# Side-chain substitutions in a nanobody against ThiS

## The target and its site

The target is ThiS from Methylophaga, a small sulfur carrier protein of thiamine biosynthesis.

Target sequence: MASEQLQIQFNGESVAIDNNQTIAAFLQQQKMANSRFVVLLNDEIVPKSYWAERKINPGDQVNIISPISGG

Starting nanobody (VHH): QVQLQESGGGLVQAGGSLRVSCAASGRTSIIKVMAWFRQAPGKEREFLAAMDRRGTTDYGDSVRGRFTISRDYAKNSVDLQLDGLRPEDTAVYYCAAIEILRRGDGRDIIEYWGQGTQVTVSS

Computed backbone of the complex, before any changes:
């Protein structure tokens, strides 16, 4: 039996994460590792300089502010 | 409802500086993040800078070190100082305001956009 999957909320969807996964690794997994957007972790900005060291935990809220939604 | 009005755009020579401002009105207390983007003709809209209510900032890689986001409390505005301008910085500069709504154990992100201000950098 597979072990229980670790999950976060990513743009309103539950997404699996690896144990001790950083924001940078997570974004790379989602094919989004670039400078085009802002990452919010639990409603706060995580500057790009911290992405490689900032870890995400099960139950975290991760949101992207993306240029695509301009009006 | 939040309304945003950009100002401060114009024509400037390469190497010059400009300051663009984003004035917010309406229910501004709901705004969690203010951000600047730009779009040149034929290109995707590009992230430039953002600031949250705690003063944490982030910058796009193409402008880090040249552009500075700041808050002007007297004018209730968020400004972007554009230094070392180059012709490739020519674009419409857009302000965005972000509202975050809790919905159960998730979040809804509401984006408010201004109409943009033109910045033109001549060689």
């Amino acid at each position: 039996m597979a072990s229980e999957q670790l999950q976060i909320q990513f743009n309103g969807e539950s997404v699996a994460i690896d144990n001790n996964q950083t924001i940078a690794a997570f974004l790379q997994q989602q094919k989004m590792a670039n400078s085009r957007f802002v990452v919010l972790l639990n409603d706060e900005i995580v500057p790009k300089s911290y992405w490689a060291e900032r870890k995400i935990n099960p139950g975290d809220q991760v949101n992207i502010i993306s240029p695509i939604s301009g009006g | 409802q939040v309304q945003l009005q950009e100002s401060g755009g114009g024509l400037v020579q390469a190497g010059g500086s400009l300051r663009v401002s984003c004035a917010a009105s309406g229910r501004t207390s709901i705004i969690k993040v203010m951000a600047w983007f730009r779009q040149a003709p034929g290109k995707e809209r590009e992230f430039l800078a953002a600031m949250d209510r705690r003063g944490t900032t982030d910058y796009g890689d193409s402008v880090r070190g040249r552009f500075t986001i700041s808050r002007d409390y007297a004018k209730n505005s968020v400004d972007l100082q554009l230094d070392g301008l180059r012709p490739e910085d020519t674009a419409v500069y857009y302000c965005a305001a972000i509202e975050i709504l809790r919905r159960g154990d998730g979040r809804d992100i509401i984006e408010y956009w201004g109409q943009g201000t033109q910045v033109t950098v001549s060689s």

Numbering runs sequentially along each chain, without an antibody scheme. The site on ThiS includes strands bearing Val38, Leu40, Asn63 and Ile65, a loop from Asp43 to Pro47, helical Lys48, and the tail from Ser66 to Gly71.

All structures and outcomes here are computational predictions, not experimental measurements. Each mutant is made from, and compared with, the best design so far, called the baseline. Substitutions always belong to the binder.

## Val33Tyr/Ala50Trp/Arg54Asn/Glu111Leu

This mutant is expected to be a much weaker binder. In the baseline, binder Val33 and Ala50 rest against target Ile65 and Val38, while binder Arg54 and Glu111 make polar contacts with target Glu44 and Ser69. Two large aromatics may crowd the site as the polar partners disappear, but no reliable pose emerges to confirm this.

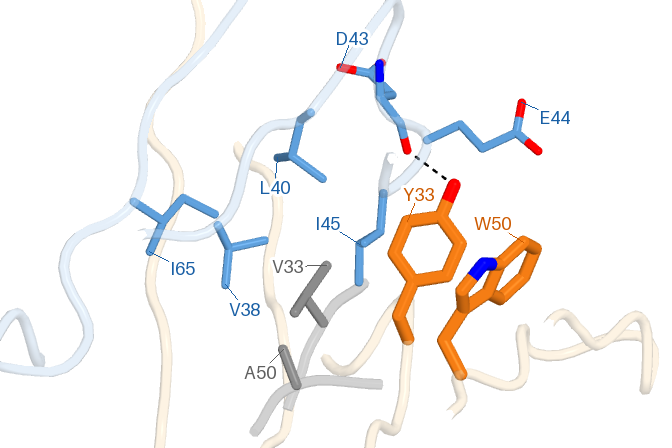
Val33Tyr and Ala50Trp near target Val38, Ile45 and Ile65, with old side chains gray, new ones orange and target residues blue. Only one of the repeated predictions is pictured each time, with dashes for its possible hydrogen bonds; the description keeps to bonds found in a majority of the models.

## Val33Asp/Gly106Ser

Predicted affinity falls sharply. The mutant's placement is uncertain, but aspartate in CDR1 would bring a charge against hydrophobic target Ile65, plausibly a costly exchange. Binder Gly106 only grazes target Gln61, though serine could restrict its loop.

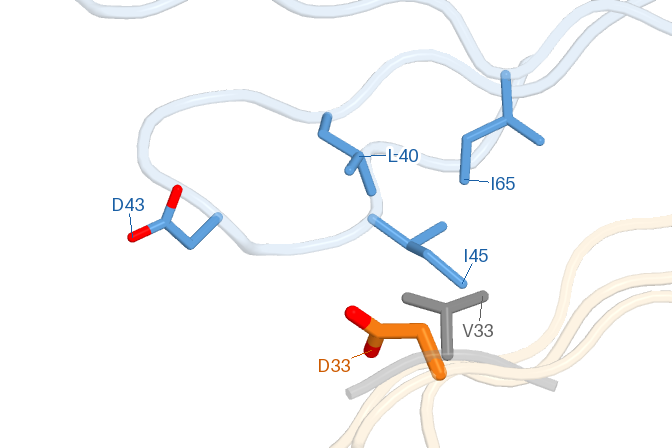
Val33Asp laid onto the baseline pose, near target Leu40 and Ile65.

## Asp52Thr/Asp58Glu/Tyr59Gly/Arg107Glu

This combination is predicted to be damaging. Baseline Asp52 and Asp58, in CDR2, hydrogen-bond to the target backbone at Ile45 and Lys48, and binder Arg107 forms a salt bridge with target Asp43. Reversing that charge could cause repulsion, but without a dependable pose the four effects cannot be separated.

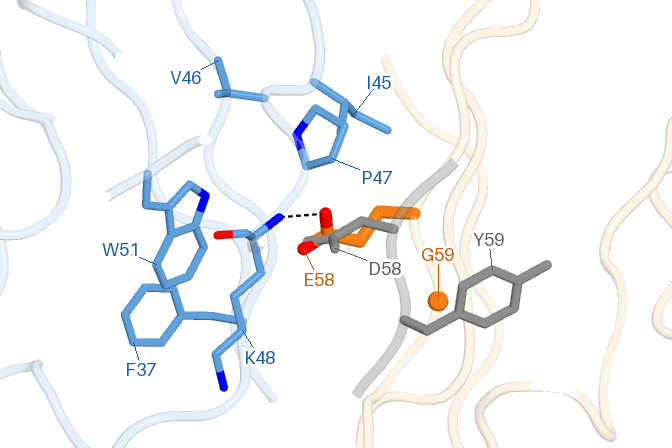
Asp58Glu and Tyr59Gly near target Pro47, Lys48 and Trp51.

## Asp52Thr/Asp58Tyr

The modelled interface deteriorates severely, leaving no trustworthy pose. Both substitutions remove carboxylates that accept hydrogen bonds from the target backbone, and tyrosine cannot reproduce binder Asp58's salt bridge with target Lys48. Disturbing both CDR2 anchors at once is a likely cause.

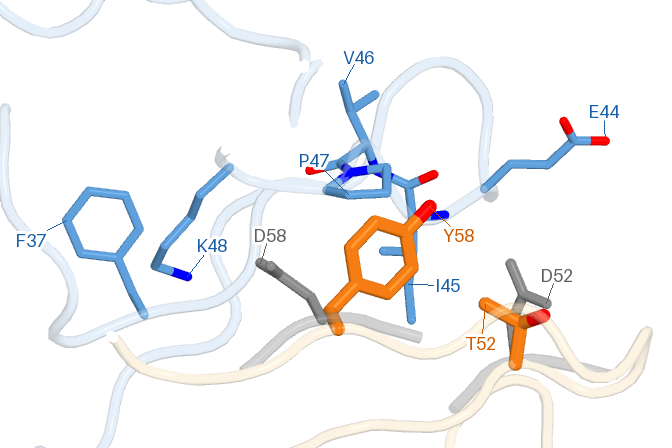
Asp58Tyr and Asp52Thr laid onto the baseline pose, near target Ile45, Pro47 and Lys48.

## Ala50Val/Arg54Met

Predicted affinity falls. Binder Val50 reaches target Ile45 as well as Val38, but Met54 loses the arginine's salt bridge with target Glu44. Target Lys48 also switches its ionic partner from binder Asp58 to Asp61. The extra bulk may shift CDR2, so added contact need not mean a better fit.

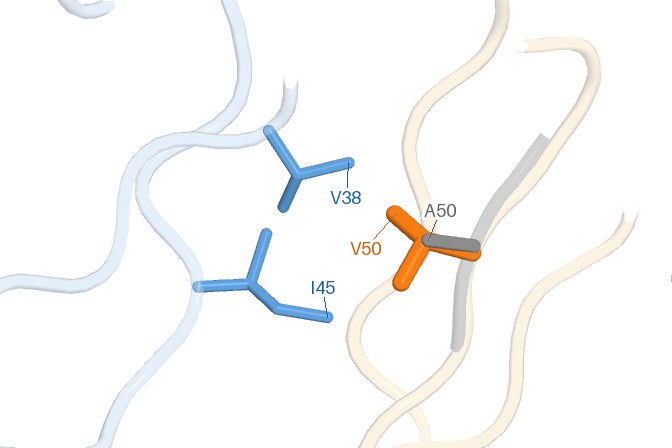
Ala50Val beside target Val38 and Ile45.

## Asp52Leu/Ile100Ser

A far weaker binder is expected. Leucine cannot accept binder Asp52's hydrogen bond from the backbone of target Ile45, and serine offers less surface than Ile100 against target Asp43. Either loss might matter, as the mutant cannot be placed with confidence.

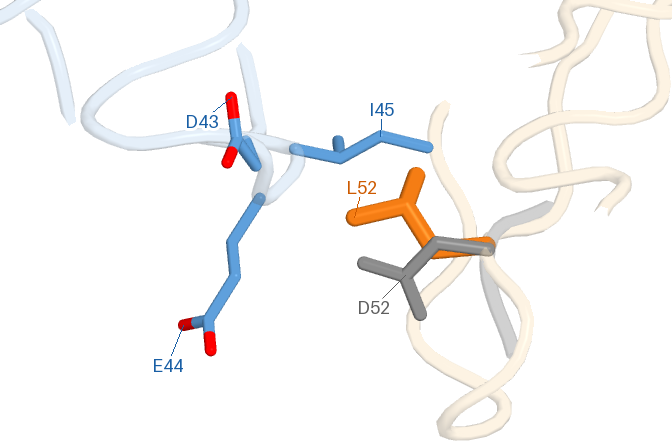
Asp52Leu laid onto the baseline pose, near target Asp43, Glu44 and Ile45.

## Arg54Gly/Asp105Ser

The pair is predicted to be tolerated, with no clear gain. Binder Ser105 keeps the hydrogen bond to target Gln61, which uses the binder's backbone. Gly54 gives up the salt bridge with target Glu44, suggesting that this bridge is dispensable and that its loss alone does not explain Ala50Val/Arg54Met.

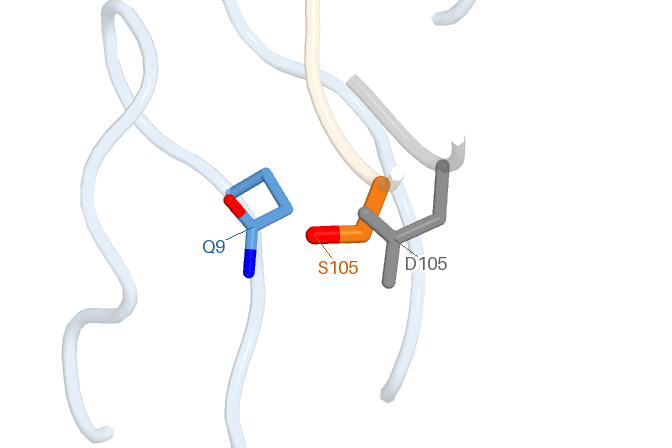
Asp105Ser near target Gln9.

## Thr56Leu/Ile109Val

Predicted affinity drops steeply. Baseline Thr56 lies against target Ile45 and Pro47, and binder Ile109 against target Asn63. Leucine may be too large for the first spot or valine too short for the second; the pose is too uncertain to tell.

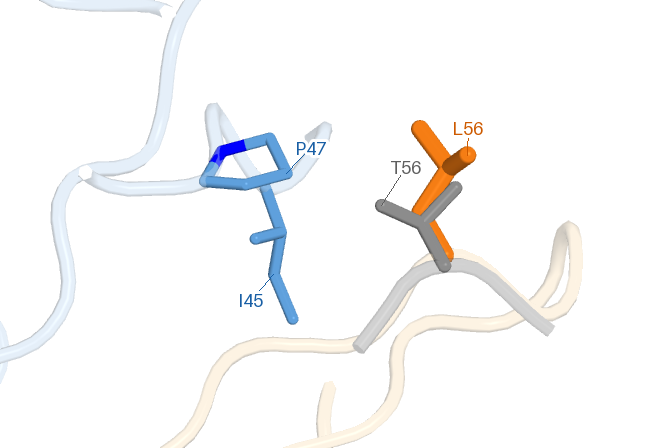
Thr56Leu beside target Ile45 and Pro47.

## Asp105Glu/Arg107Lys

The modelled interface is about as good as before. Binder Glu105 merely brushes target Gly12, and Lys107 finds no lasting partner, so the links to target Gln61 and Asp43 from these positions vanish. This part of CDR3 appears adaptable. The starting design remains the baseline.

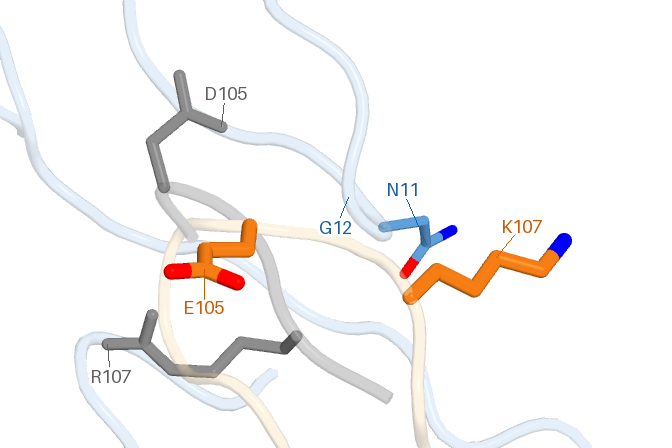
Arg107Lys and Asp105Glu near target Asn11 and Gly12, with the old binder laid onto the new pose.

## Val33Trp/Arg107Thr

This mutant is predicted to be highly damaging, and it has no reliable pose. Threonine removes binder Arg107's salt bridge with target Asp43, but the preceding mutant loses that without penalty. Suspicion therefore falls on tryptophan, which may not fit where valine meets target Ile65.

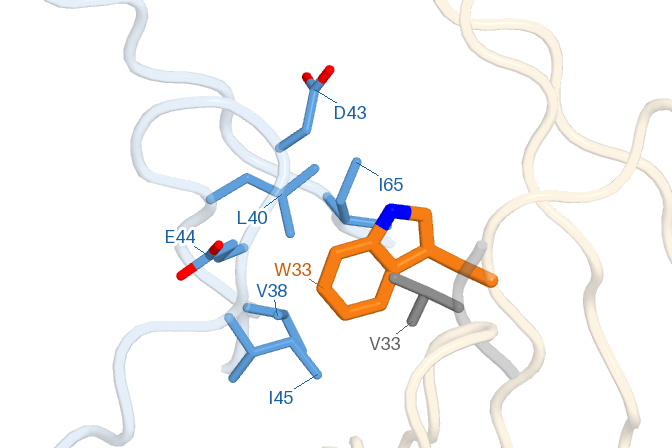
Val33Trp near target Leu40, Ile45 and Ile65.

## Arg54Lys/Asp105Arg/Arg107Lys/Glu111Tyr

Predicted affinity rises, and this mutant becomes the baseline. Binder Tyr111 trades glutamate's hydrogen bond with target Ser69 for packing against Ile65 and a hydrogen bond to the Ser66 backbone. Binder Lys54 preserves the bridge to target Glu44.

Binder Arg105 and Lys107 make no persistent contacts, but Arg102 takes over target Asp43 and Gln61, and framework Phe37 gains contact with target Ser66. A closer fit to the target's tail may help, though no substitution can be credited alone.

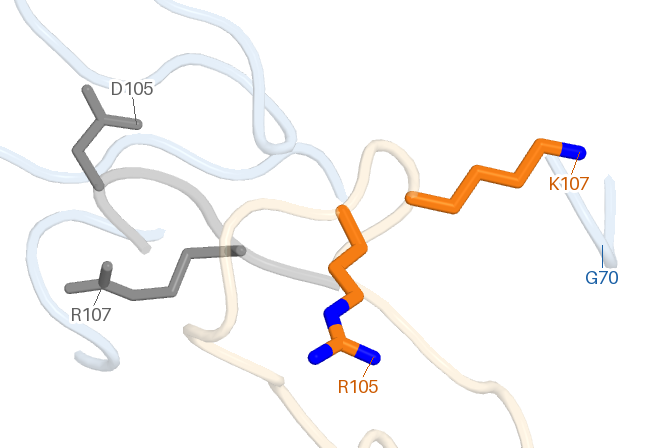
Arg107Lys and Asp105Arg with target Gly70, the old binder laid onto the new pose.

## Asp58Asn/Lys107Arg

This mutant is expected to be a weaker binder. Binder Asn58 keeps the hydrogen bond to the target Lys48 backbone but loses the salt bridge and the packing against Pro47. Binder Arg107 pairs with target Asp43, while Arg102 loses that same partner. The binder's Val33 also leaves target Leu40, and its Glu44 leaves target Arg36. These losses seem to outweigh the arginine's new contacts.

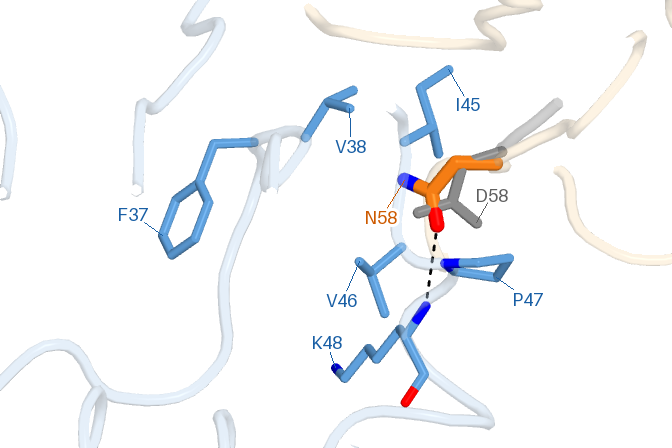
Asp58Asn near target Val38, Pro47 and Lys48.

## Met51Ser/Asp58Ser/Ile98Asp/Asp108Lys

The modelled interface deteriorates badly and no convincing pose remains. Binder Met51 and Asp108 have little contact to lose. Likelier causes are Ser58, which drops the carboxylate facing target Lys48, and Asp98, which puts a charge where isoleucine covers target Ile65.

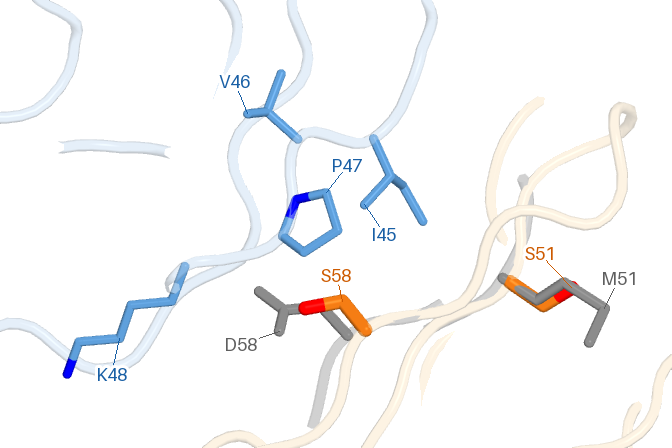
Asp58Ser and Met51Ser near target Ile45, Pro47 and Lys48.

## Asp58Glu/Asp108Ile

The pair is predicted to be advantageous and is carried forward. Binder Glu58 keeps the hydrogen bond to the target Lys48 backbone and reaches Val38 as well as Pro47, although the salt bridge goes. Binder Ile108 lightly touches target Asn11, Gly12 and Asn63.

CDR3 also rearranges: its Arg105 and Lys107 make backbone hydrogen bonds to target Gln61 and Gly12, while Arg102 lets go. Either substitution could drive the gain. Glu58 also appears in an earlier damaging combination, which suggests that companions can mask a workable residue.

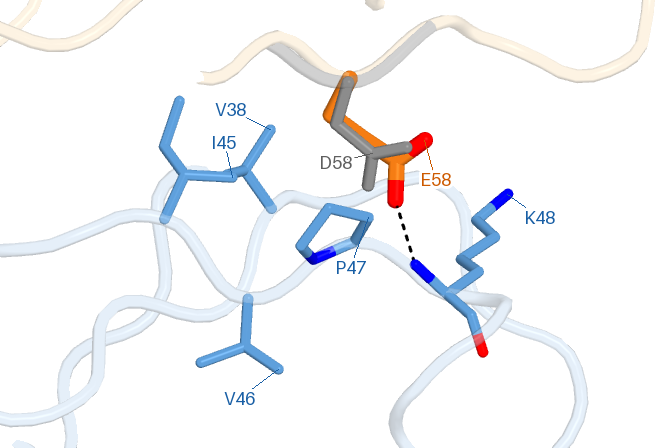
Asp58Glu near target Val38, Pro47 and Lys48.

## Lys54Arg/Ile100Leu/Leu101Val/Ile109Pro

Predicted affinity is essentially unchanged, so the baseline stays. Binder Arg54 keeps the bridge to target Glu44, Leu100 spreads onto target Leu40 and Asn63, and Lys32 pairs with target Asp43. Meanwhile, binder Pro109 only skims the target strand and Val33 loses target Ile65. Gains and losses may cancel.

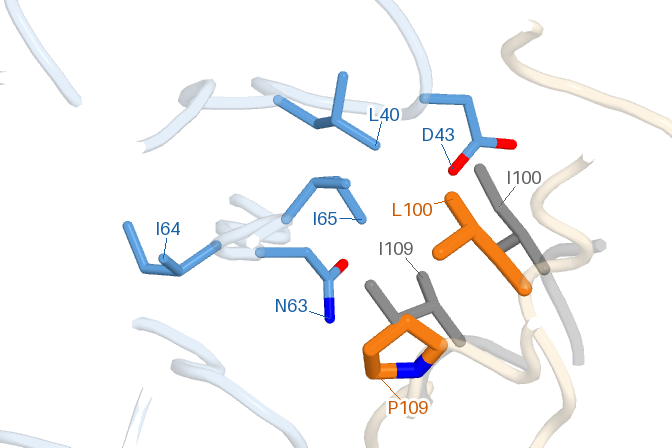
Ile109Pro and Ile100Leu near target Leu40, Asp43, Asn63 and Ile65.

## Glu58Ser/Tyr59Phe/Ile108Leu/Tyr111His

A much weaker binder is expected, with no dependable pose. Serine probably cannot match binder Glu58's reach to the target Lys48 backbone, and histidine may lose Tyr111's hold on the target's tail. The two conservative substitutions affect residues with little contact, but cannot be excluded.

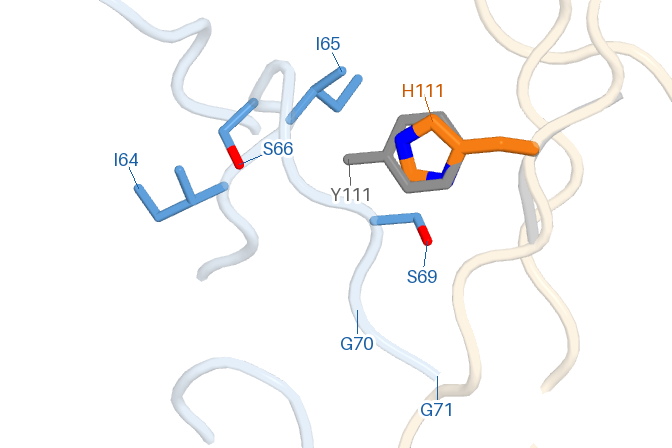
Tyr111His near target Ile65, Ser66, Ser69 and Gly70.

## Asp52Ser/Arg105Lys/Ile109Leu/Tyr111Asp

This set is predicted to be tolerated, without displacing the baseline. Binder Ser52 gives up the target Ile45 backbone but, like Thr56, now hydrogen-bonds to target Glu44, whose bridge with binder Lys54 disappears. Binder Lys105 keeps its backbone bond. Binder Asp111 makes no lasting contact, a loss perhaps offset by Leu109 extending onto target Leu40 and Ile65.

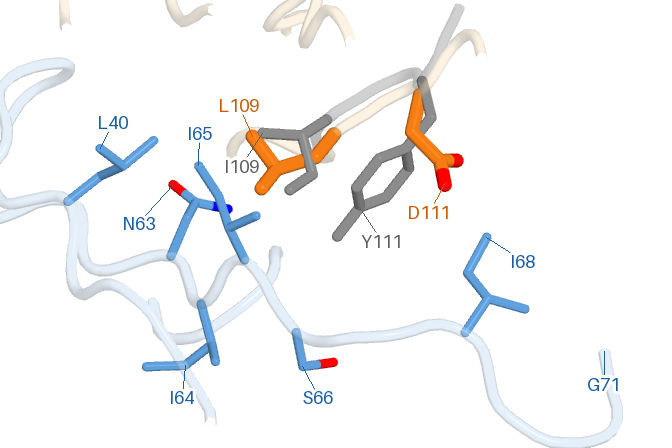
Ile109Leu and Tyr111Asp near target Leu40, Asn63, Ile65 and Ser66.

## Thr56Pro/Ile108Val

Predicted affinity falls heavily. Binder Pro56 loses target Pro47 and hardly reaches Ile45, and binder Val33 separates from target Leu40. Binder Val108 alters only faint contacts. Proline, which constrains the backbone, is the likelier cause, especially as the mutant carrying Thr56Leu also fares very poorly.

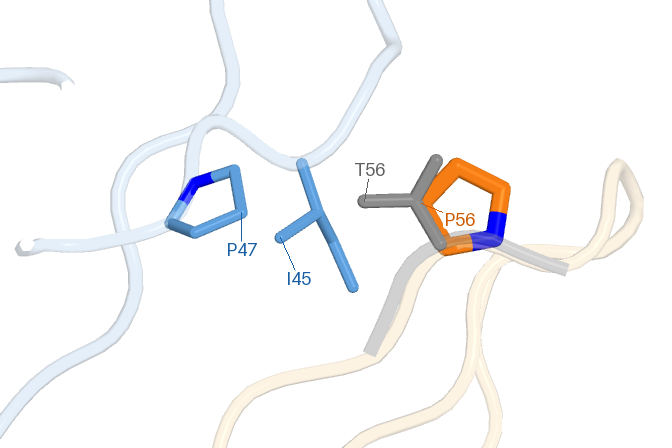
Thr56Pro beside target Ile45 and Pro47.

## Ile110Lys/Tyr111Lys

The modelled interface improves, and both lysines are kept. Binder Lys111 hydrogen-bonds to the target backbone at Ser66 and Ser69, where tyrosine bonds only to Ser66. A flexible chain ending in an amino group plausibly suits the tail's carbonyl oxygens. Binder Lys110, like the isoleucine before it, has no stable contact, so any contribution is probably indirect.

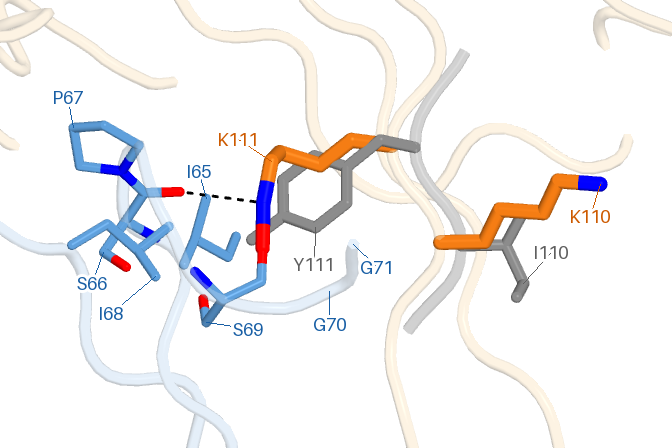
Tyr111Lys and Ile110Lys near the target tail from Ser66 to Gly71.

## The resulting design

The last mutant is the best overall, with a confidently modelled interface and predicted binding far stronger than at the start. It carries Arg54Lys, Asp58Glu, Asp105Arg, Arg107Lys, Asp108Ile, Ile110Lys and Glu111Lys.

Final sequence: QVQLQESGGGLVQAGGSLRVSCAASGRTSIIKVMAWFRQAPGKEREFLAAMDRKGTTEYGDSVRGRFTISRDYAKNSVDLQLDGLRPEDTAVYYCAAIEILRRGRGKIIKKYWGQGTQVTVSS

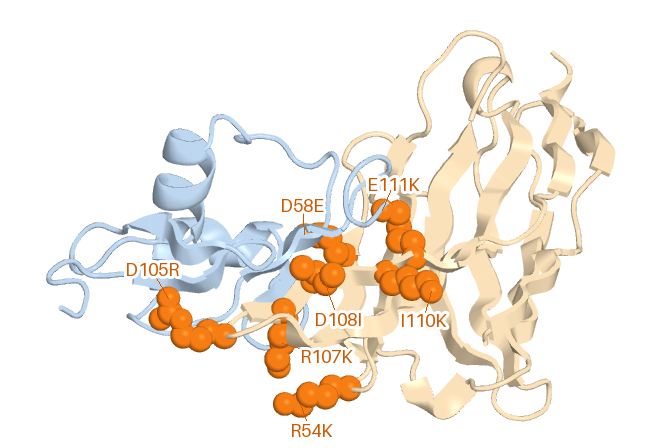
The final complex, with the target pale blue, the binder pale orange and side chains that differ from the start as orange spheres.

## What ThiS wants from a binder

The predictions favor compact hydrophobic side chains over target Leu40 and Ile65, supplied by binder Val33, Ile98 and Ile109. Framework Phe37, Arg45 and Phe47 add packing, the first two against target Pro67 and the last against Val38.

In CDR2, the models favor Thr56 against target Ile45 and Pro47, and an acidic residue at 58, glutamate in the best design, to meet the Lys48 backbone. Position 52 suits a small hydrogen-bonding residue, aspartate or serine. The bridge from position 54 to target Glu44 appears optional.

In CDR3, the best model places Lys111 against the backbone of the target's tail. Binder Lys107 pairs with target Asp43 and makes backbone hydrogen bonds to Gly12, Gln61 and Asn63, while position 105 accepts varied side chains.

The predictions disfavor aromatics or aspartate at binder position 33, extra bulk at 50, threonine or leucine at 52, leucine or proline at 56, neutral residues at 58 and aspartate at 98. Each of these comes with other substitutions, so the cautions remain inferences.